# A nanobody against a bacterial helix-turn-helix protein

The target is a bacterial helix-turn-helix domain-containing protein, possibly just one domain of it. Its binding site is formed by helices and their adjoining loops.

Target sequence: MPTSILTTDDLYDFKLELLRELKKLLQDKAPTAIKKYLKSAEVMEMLQISPGTLQNLRINGTLPYTKIGGIILYEYEEILRILQENKVAS

Starting nanobody: QVQLVESGGGLVQAGDSLRLSCAASGRTSGILNMGWFRQAPGKERERVASITRSNGRIDYADSVKGRFTISRDNAKRTLYLQMNTLKPEDTAVYYCAAFNLREGYYWGQGTQVTVSS

Co-folded model of the target and the binder:
């Protein structure tokens, strides 16, 4: 693999691409409402699960996710659905 | 806890169909996802198909899309995998799996599917 050097221009370009993708996601998914998104650490804390369990939720399809620029985001409403269903099962 | 028992495996020819069944007994509350995994000799266990309980969303591995169909019968507490157009590379032990948020996966004992050319 060739050696890569990260420059200030690379960081700026990444920032612009990230903002562009987030704008597309917001426009496509919620024309009437803004959806709350969470990162993996917040999800693990809310559900009190391990990283391995979170990976299982992604892989088996139980918890949908969006990947933007290497960042994985989860919809808050999906977390609530898991909590509500787990509450009834308890 | 849930107990899972697979059935329907066997030896078939390429191009044939098989239907696997997974009977679930015991407590099924808390199961968020059910599905089928398979493991060929010398390979890692891989997901074949799954159903999420909360919204009914079905997910398939790319290698089986269009050929396999997962379904469930809630009254019978049974999960099915209809496998059409079987290929030798589908040869594996097929496992029924149920995922619980706290306890992880529950697995059946597996059923052998062998597809000869």
């Amino acid at each position: 693999m060739p050696t890569s050097i990260l420059t200030t221009d690379d960081l700026y370009d990444f920032k612009l691409e990230l903002l562009r993708e987030l704008k597309k996601l917001l426009q496509d998914k919620a024309p009437t409402a803004i959806k709350k998104y969470l990162k993996s650490a917040e999800v693990m804390e809310m559900l009190q699960i391990s990283p391995g369990t979170l990976q299982n939720l992604r892989i088996n399809g139980t918890l949908p996710y969006t990947k933007i620029g290497g960042i994985i985001l989860y919809e808050y409403e999906e977390i609530l659905r898991i909590l509500q269903e787990n509450k009834v099962a308890s | 806890q849930v107990q899972l028992v697979e059935s329907g495996g066997g030896l078939v020819q390429a191009g044939d169909s098989l239907r696997l069944s997974c009977a679930a007994s015991g407590r099924t509350s808390g199961i968020l996802n059910m599905g089928w995994f398979r493991q060929a000799p010398g390979k890692e266990r891989e997901r074949v198909a799954s159903i999420t309980r909360s919204n009914g969303r079905i997910d398939y591995a790319d290698s089986v899309k269009g050929r396999f169909t997962i379904s469930r019968d809630n009254a019978k507490r049974t999960l099915y995998l209809q496998m059409n157009t079987l290929k030798p590379e589908d040869t594996a032990v097929y496992y029924c799996a149920a995922f619980n948020l706290r306890e992880g996966y529950y697995w059946g004992q597996g059923t052998q599917v062998t597809v000869s050319s």

Numbering runs sequentially along each chain, without an antibody scheme. All structures and binding effects here are computed estimates that experiments would have to confirm.

The target's site spans Leu47 to Pro64 and Glu78 to Lys87. At the start, the nanobody's CDR1 meets target Asn60 and Thr62, CDR2 reaches from Asn60 across to Glu85, and CDR3 covers Ile49, Asn56 and Leu57. Each round substitutes nanobody residues in the reference, the best design so far, and is judged against it.

## The loops around target Asn60 and Thr62

Problem: In round 1, how would you categorise histidine in place of Asn33, tyrosine in place of Ser54 and asparagine in place of Phe99?

Solution: Affinity-reducing, by prediction. The reference's Asn33 hydrogen-bonds to target Asn60 and Thr62, Ser54 rests against target Arg81 and Glu85, and Phe99 covers target Asn56 and Leu57. The variant has no reliable pose, so blame cannot be divided.

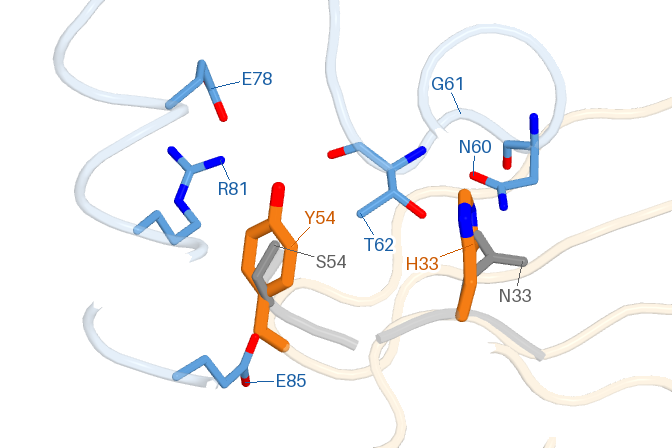
Tyr54 and His33 overlaid on the earlier pose near target Asn60, Thr62 and Glu85, with old side chains gray, new ones orange and target residues blue. The close-ups each come from a single predicted structure, whose polar contacts are dashed; a bond that most other predictions lack is treated as absent in the text.

Problem: In round 2, what is the verdict on aspartate in place of Ser29 and serine in place of Asn33?

Solution: Predicted to be detrimental. Ser29 has no lasting target contact, whereas Asn33 grips target Asn60 and Thr62. Serine may fill that space poorly, but the variant's placement is too uncertain to tell.

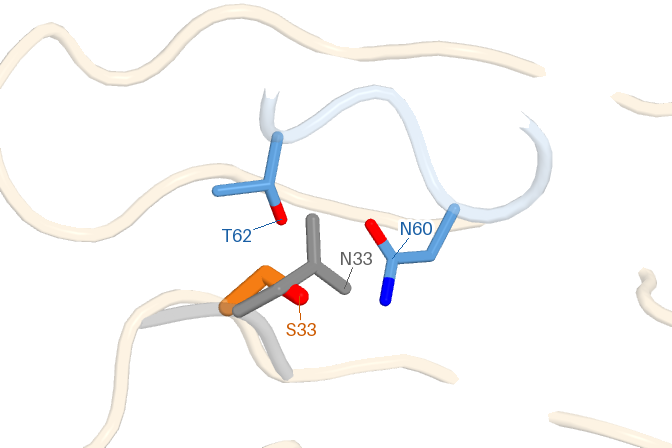
Ser33 overlaid on the earlier pose near target Asn60 and Thr62.

Problem: In round 3, is methionine in place of Leu32, with threonine in place of Asn33, worth pursuing?

Solution: Yes, it is predicted to bind better, and becomes the reference. Flexible Met32 keeps leucine's contact with target Thr62 and also reaches Ile82 and Glu85. Thr33 retains the hydrogen bond to target Thr62 but releases Asn60, while binder Thr52 loosens its hold. Methionine's reach may outweigh those losses.

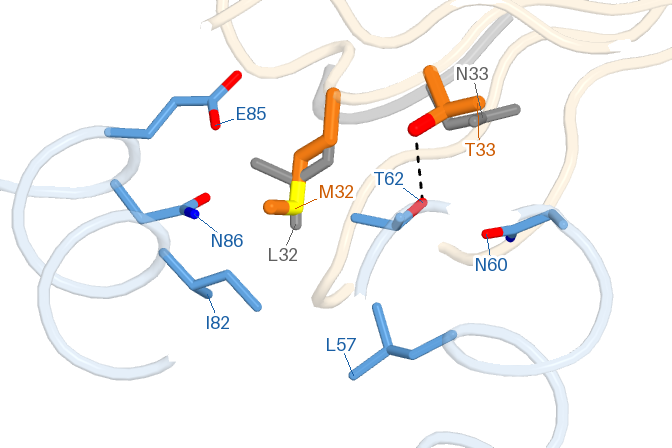
Met32 and Thr33 with target Asn60, Thr62, Ile82 and Glu85.

Problem: In round 4, which way does affinity shift with histidine in place of both Thr33 and Arg53?

Solution: Sharply downward, by prediction. Thr33 bonds to target Thr62, and Arg53 forms a salt bridge with target Glu85. No dependable pose emerges, but shorter, mostly uncharged histidine is probably a poor stand-in for arginine.

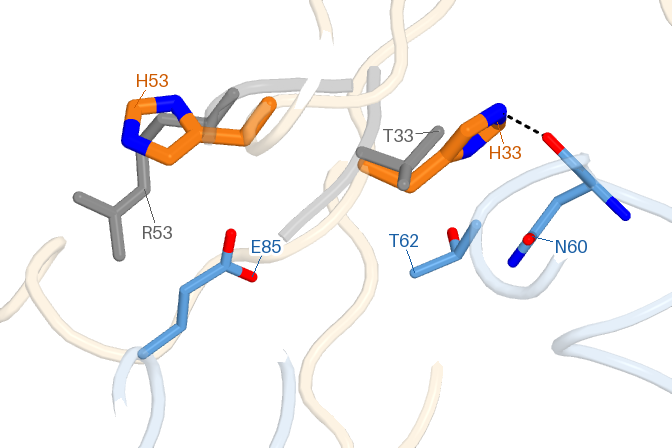
His33 and His53 with target Asn60, Thr62 and Glu85.

## CDR2 and the target's Asn56 helix

Problem: In round 5, how would you categorise lysine in place of Arg57 and tyrosine in place of Phe99?

Solution: Predicted to reduce affinity. Arg57 bonds to the backbone of target Gly61 and Thr62 and lies against Pro64, whereas lysine merely grazes Pro64. Tyr99 keeps phenylalanine's packing on target Asn56, Leu57 and Asn60, so losing arginine's branched, hydrogen-donating tip is the likelier cause.

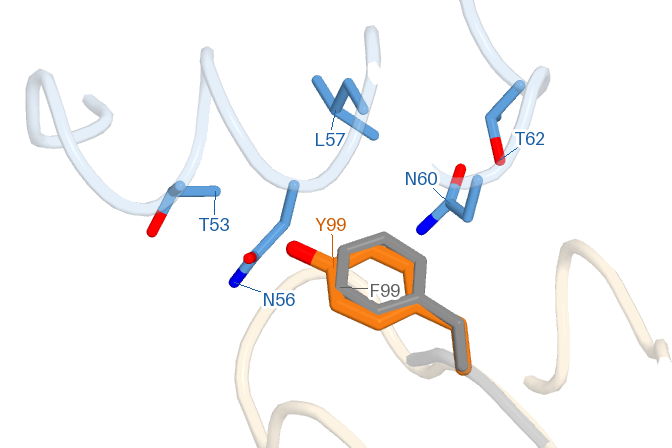
Tyr99 with target Asn56, Leu57 and Asn60.

Problem: In round 6, what is the verdict on tryptophan in place of Phe99 and isoleucine in place of Leu101?

Solution: Strongly detrimental in the model. Phe99 and Leu101 both cover target Leu57, and Leu101 also meets Ile49 and Asn86. A larger ring or different branching may spoil that fit, though the variant cannot be placed with confidence.

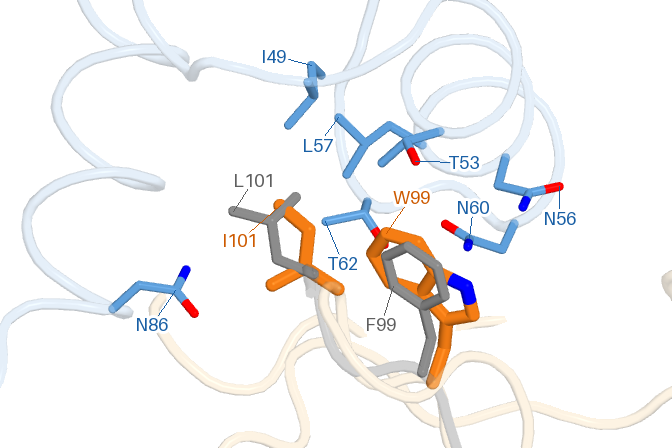
Trp99 and Ile101 with target Ile49, Asn56, Leu57 and Asn86.

Problem: In round 7, is valine in place of Thr52, with asparagine in place of Asp59, worth pursuing?

Solution: Yes, it is predicted to bind far better, and both are carried forward. Old and new residues alike only brush the target around Gly61, so contacts do not explain the gain. Removing a hydroxyl and a negative charge may make this edge cheaper to bury.

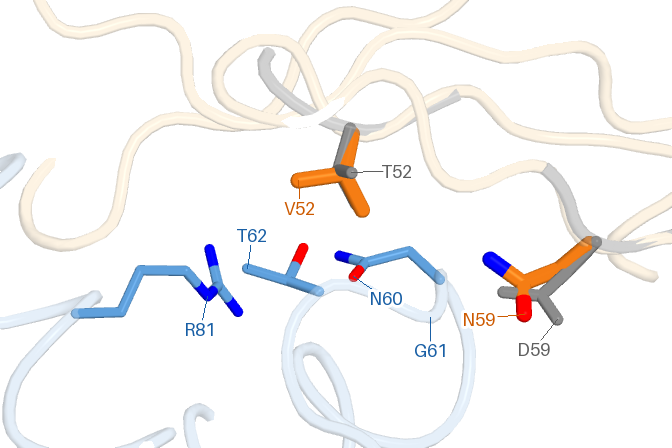
Val52 and Asn59 with target Asn60, Gly61, Thr62 and Arg81.

Problem: In round 8, which way does affinity shift with lysine in place of Gly30, tyrosine in place of Phe99 and histidine in place of Asn100?

Solution: Upward, by prediction, making this the reference. Lys30 reaches the backbone of target Glu85, where glycine makes no steady contact. Tyr99 keeps the ring's packing and now hydrogen-bonds to target Asn56. Position 100 stays clear of the target, and Met32 leaves target Ile82. Either new bond could contribute.

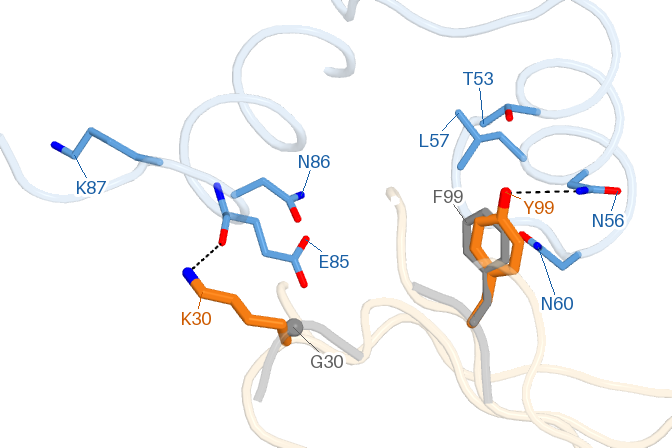
Tyr99 and Lys30 with target Asn56, Leu57, Asn60 and Glu85.

Problem: In round 9, how would you categorise serine in place of Val52 and threonine in place of Asn59?

Solution: Strongly affinity-reducing, as modelled. Ser52 gives up valine's faint touch on target Gly61 and Thr62, and Thr59 no longer brushes target Asn60. Binder Arg57 loses its bond to target Thr62, while other contacts come and go. These peripheral positions may help seat their neighbours.

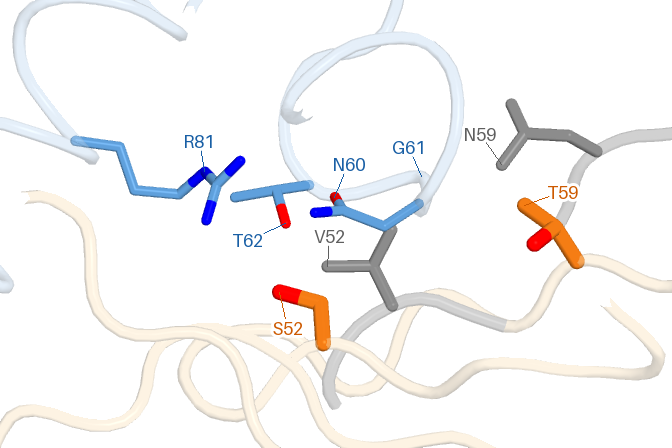
Ser52 and Thr59 with target Asn60, Gly61, Thr62 and Arg81.

Problem: In round 10, what is the verdict on leucine in place of Arg57 and serine in place of Asn59?

Solution: Detrimental, the prediction says. Leucine still lies against target Pro64, but cannot supply arginine's backbone bonds or the salt bridge it now makes with target Glu78. Escaping the like charge of target Arg81 apparently does not compensate. Ser59 only skims target Gly61.

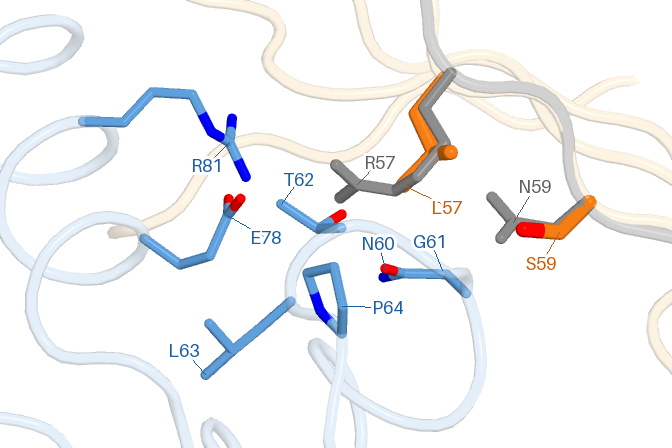
Leu57 and Ser59 with target Gly61, Thr62, Pro64, Glu78 and Arg81.

## CDR3 and the target's Leu47 to Asn60 stretch

Problem: In round 11, is lysine in place of Arg102, with phenylalanine in place of Tyr105, worth pursuing?

Solution: No, it is predicted to bind far worse. Arg102 bonds to the backbone of target Leu47 and Gln48, while lysine finds no steady partner. Phe105 still covers target Asn56 and Asn60 but lacks the hydroxyl that bonds to Asn60. Lys30 also loses its bond. Keeping charge and ring shape seems insufficient.

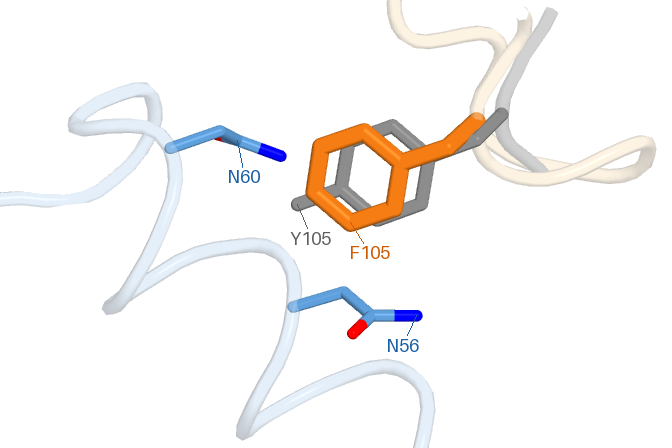
Phe105 with target Asn56 and Asn60.

Problem: In round 12, which way does affinity shift with arginine in place of Ile31, tyrosine in place of Leu101 and phenylalanine in place of Tyr105?

Solution: Steeply downward, by prediction. Ile31 hardly meets target Glu85, Leu101 sits against target Leu57 and Asn86, and Tyr105 bonds to target Asn60. Crowding at 101 and the missing hydroxyl at 105 are plausible causes, but there is no trustworthy pose to check.

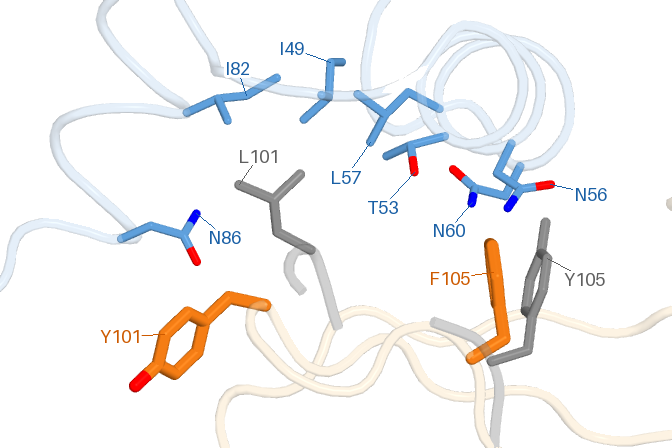
Tyr101 and Phe105 overlaid on the earlier pose near target Leu57, Asn60 and Asn86.

Problem: In round 13, how would you categorise aspartate in place of Asn55 and phenylalanine in place of Leu101?

Solution: Predicted to reduce affinity greatly. Phe101 touches more than leucine does, adding target Ile49 and Ile82, but Lys30 and Met32 lose target Glu85, and Ser54 stops packing against target Arg81. Asp55 drops asparagine's faint contact with Arg81. The ring may push neighbouring loops out of position.

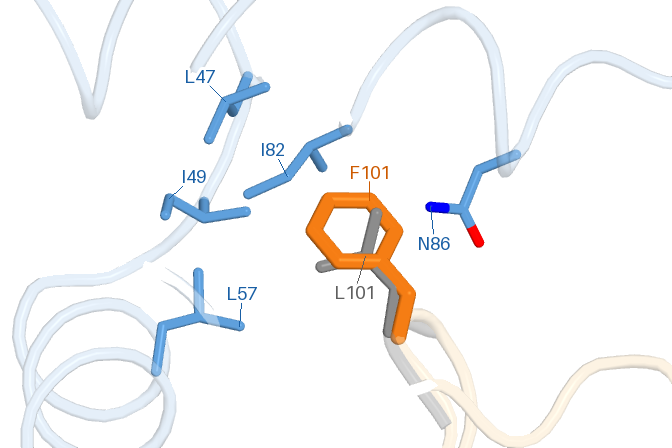
Phe101 with target Ile49, Leu57, Ile82 and Asn86, with the old binder overlaid on the new pose.

## The centre of the site and its Glu85 flank

Problem: In round 14, what is the verdict on asparagine in place of Thr33 and proline in place of Ser50?

Solution: Predicted to be very detrimental. Thr33 bonds to target Thr62, and Ser50 to the backbone of target Asn60. The variant lacks a credible pose. Asn33 is accommodated in the starting design, so suspicion falls on proline, which cannot donate a hydrogen bond and may distort the strand.

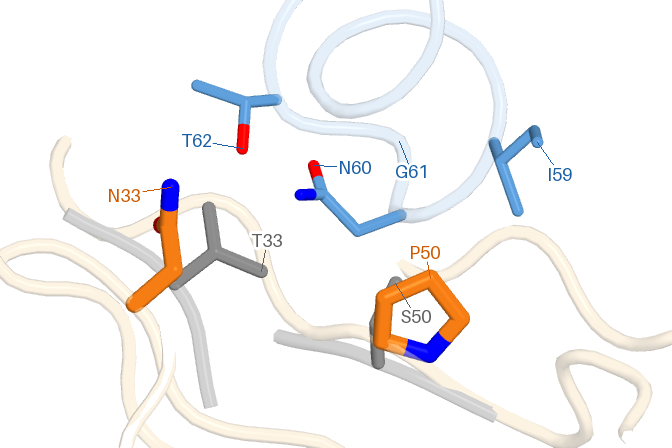
Asn33 and Pro50 overlaid on the earlier pose near target Asn60 and Thr62.

Problem: In round 15, is histidine in place of Met32, with tyrosine in place of Val52, worth pursuing?

Solution: No, predicted binding is far worse. Met32 lies against target Thr62 and Glu85, with Val52 just brushing Thr62. Rigid rings may not fit here, although the variant's position is unresolved.

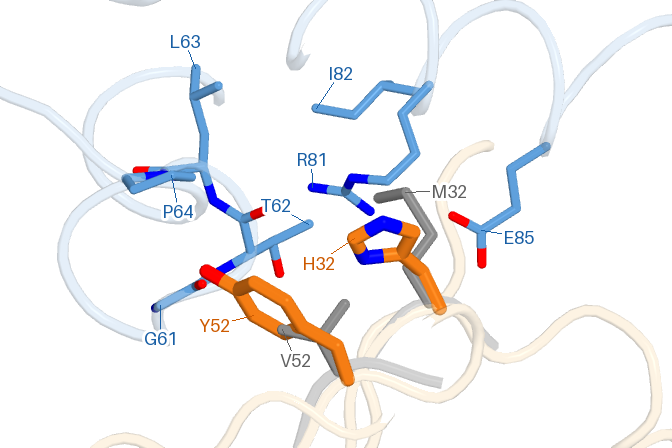
His32 and Tyr52 overlaid on the earlier pose near target Thr62, Arg81 and Glu85.

Problem: In round 16, which way does affinity shift with isoleucine in place of Ser54 and phenylalanine in place of Tyr99?

Solution: Downward; affinity is expected to drop. Ile54 trades serine's hydrogen bond to target Arg81 for packing against Glu85. Phe99 keeps its packing but cannot bond to target Asn56, and Arg57 loses its bridge to target Glu78. Either hydroxyl may matter.

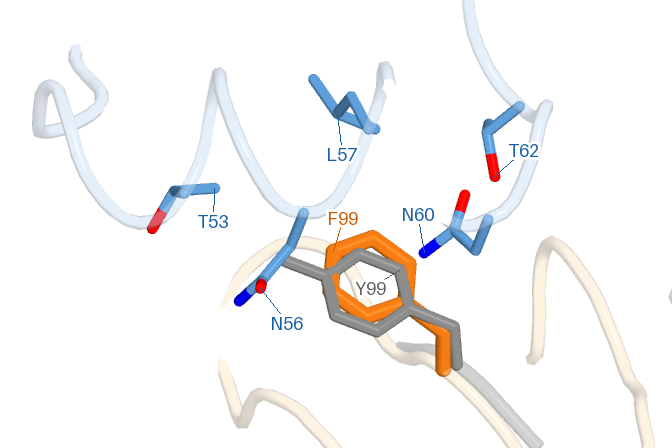
Phe99 with target Asn56, Leu57 and Asn60.

Problem: In round 17, how would you categorise arginine in place of Met32, leucine in place of Arg57 and tyrosine in place of Arg102?

Solution: Severely affinity-reducing, by prediction. The replaced arginines bond to target backbone at opposite ends of the site, and Met32 packs against target Thr62 and Glu85. Losing those anchors could explain why no convincing pose appears.

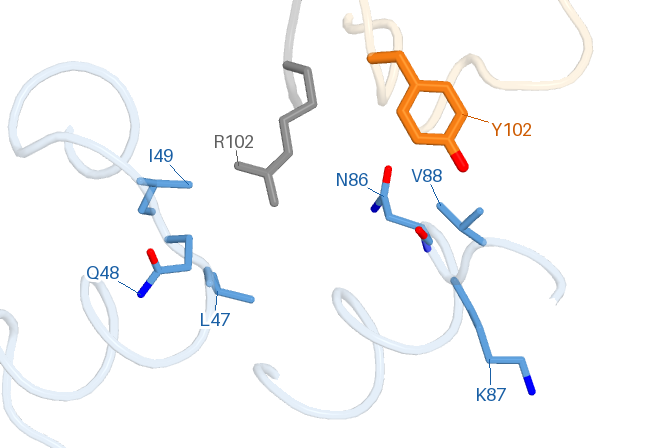
Tyr102 overlaid on the earlier pose near target Leu47, Gln48 and Ile49.

Problem: In round 18, what is the verdict on tyrosine in place of Asn55 and glutamine in place of Tyr105?

Solution: Highly detrimental, as computed. Asn55 only grazes target Arg81, while Tyr105 covers target Asn56 and Asn60 and bonds to the latter. Glutamine can hydrogen-bond but offers no broad ring. With the pose uncertain, added bulk at 55 remains a suspect too.

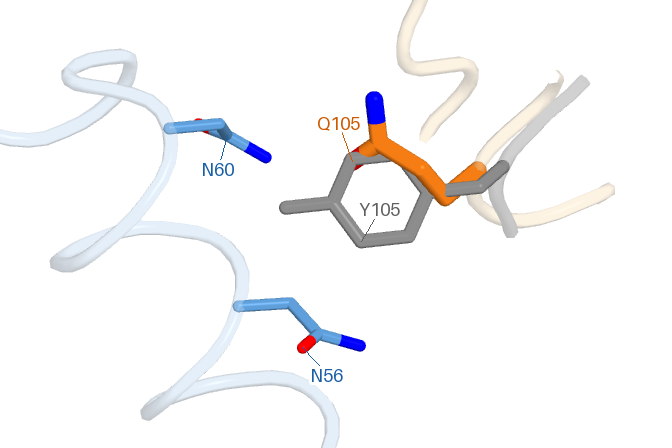
Gln105 with target Asn56 and Asn60.

Problem: In round 19, is leucine in place of Met32, with phenylalanine in place of Tyr99, worth pursuing?

Solution: No, it is predicted to bind worse. Leu32 matches methionine's contacts with target Thr62 and Glu85. Phe99 loses the bond to target Asn56 and the packing against Asn60, and Lys30 lets go of target Glu85. This again suggests that tyrosine's hydroxyl helps, without isolating it.

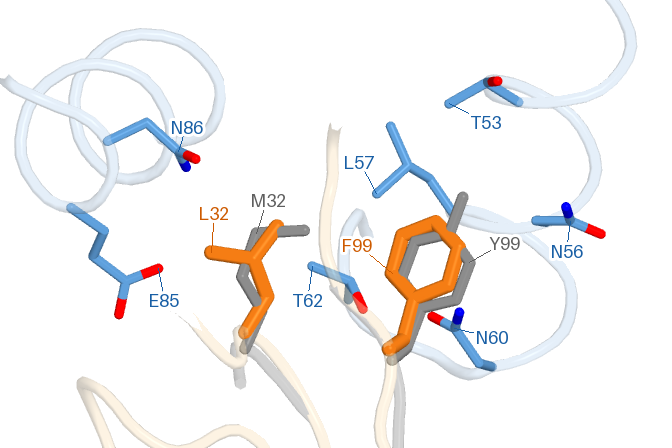
Phe99 and Leu32 with target Asn56, Asn60, Thr62 and Glu85.

## The whole interface

The best design comes from round 8 and carries Lys30, Met32, Thr33, Val52, Asn59, Tyr99 and His100. It is predicted to bind far better than the start, with a confidently modelled interface.

Final nanobody: QVQLVESGGGLVQAGDSLRLSCAASGRTSKIMTMGWFRQAPGKERERVASIVRSNGRINYADSVKGRFTISRDNAKRTLYLQMNTLKPEDTAVYYCAAYHLREGYYWGQGTQVTVSS

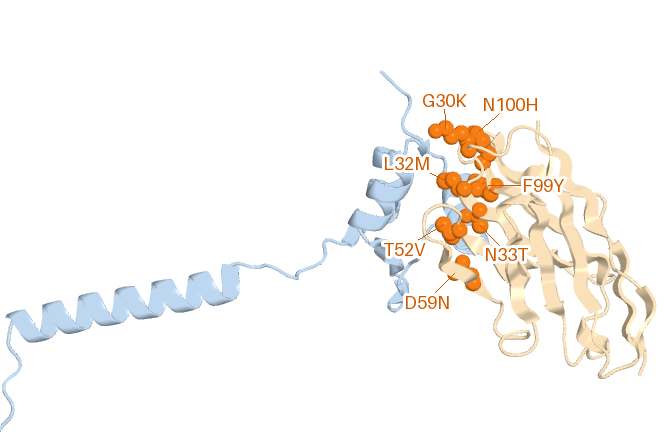
The final complex, with the target pale blue, the binder pale orange and side chains that differ from the start as orange spheres.

The predictions favor hydrogen-bond donors facing the target's exposed backbone. Binder Arg102 holds target Leu47 and Gln48, while Arg47, Ser50 and Arg57 line the target's Ile59 to Thr62 stretch. On the acidic flank, binder Arg57 pairs with target Glu78, and Arg53 and Lys30 engage Glu85. Small, polar Ser54 bonds to target Arg81.

Over target Asn56 and Asn60, the predictions favor tyrosines at 99 and 105, combining a ring with a hydroxyl, and moderately sized Leu101 against target Leu57. Around target Gly61 and Thr62, they favor flexible Met32, compact Thr33 and Val52, and neutral Asn59.

Since every substitution is tested in company, these preferences are inferences. The predictions argue against replacing the anchoring arginines, even with lysine, removing the tyrosine hydroxyls, putting proline at 50, or adding bulky rings at 32, 33, 52 or 101.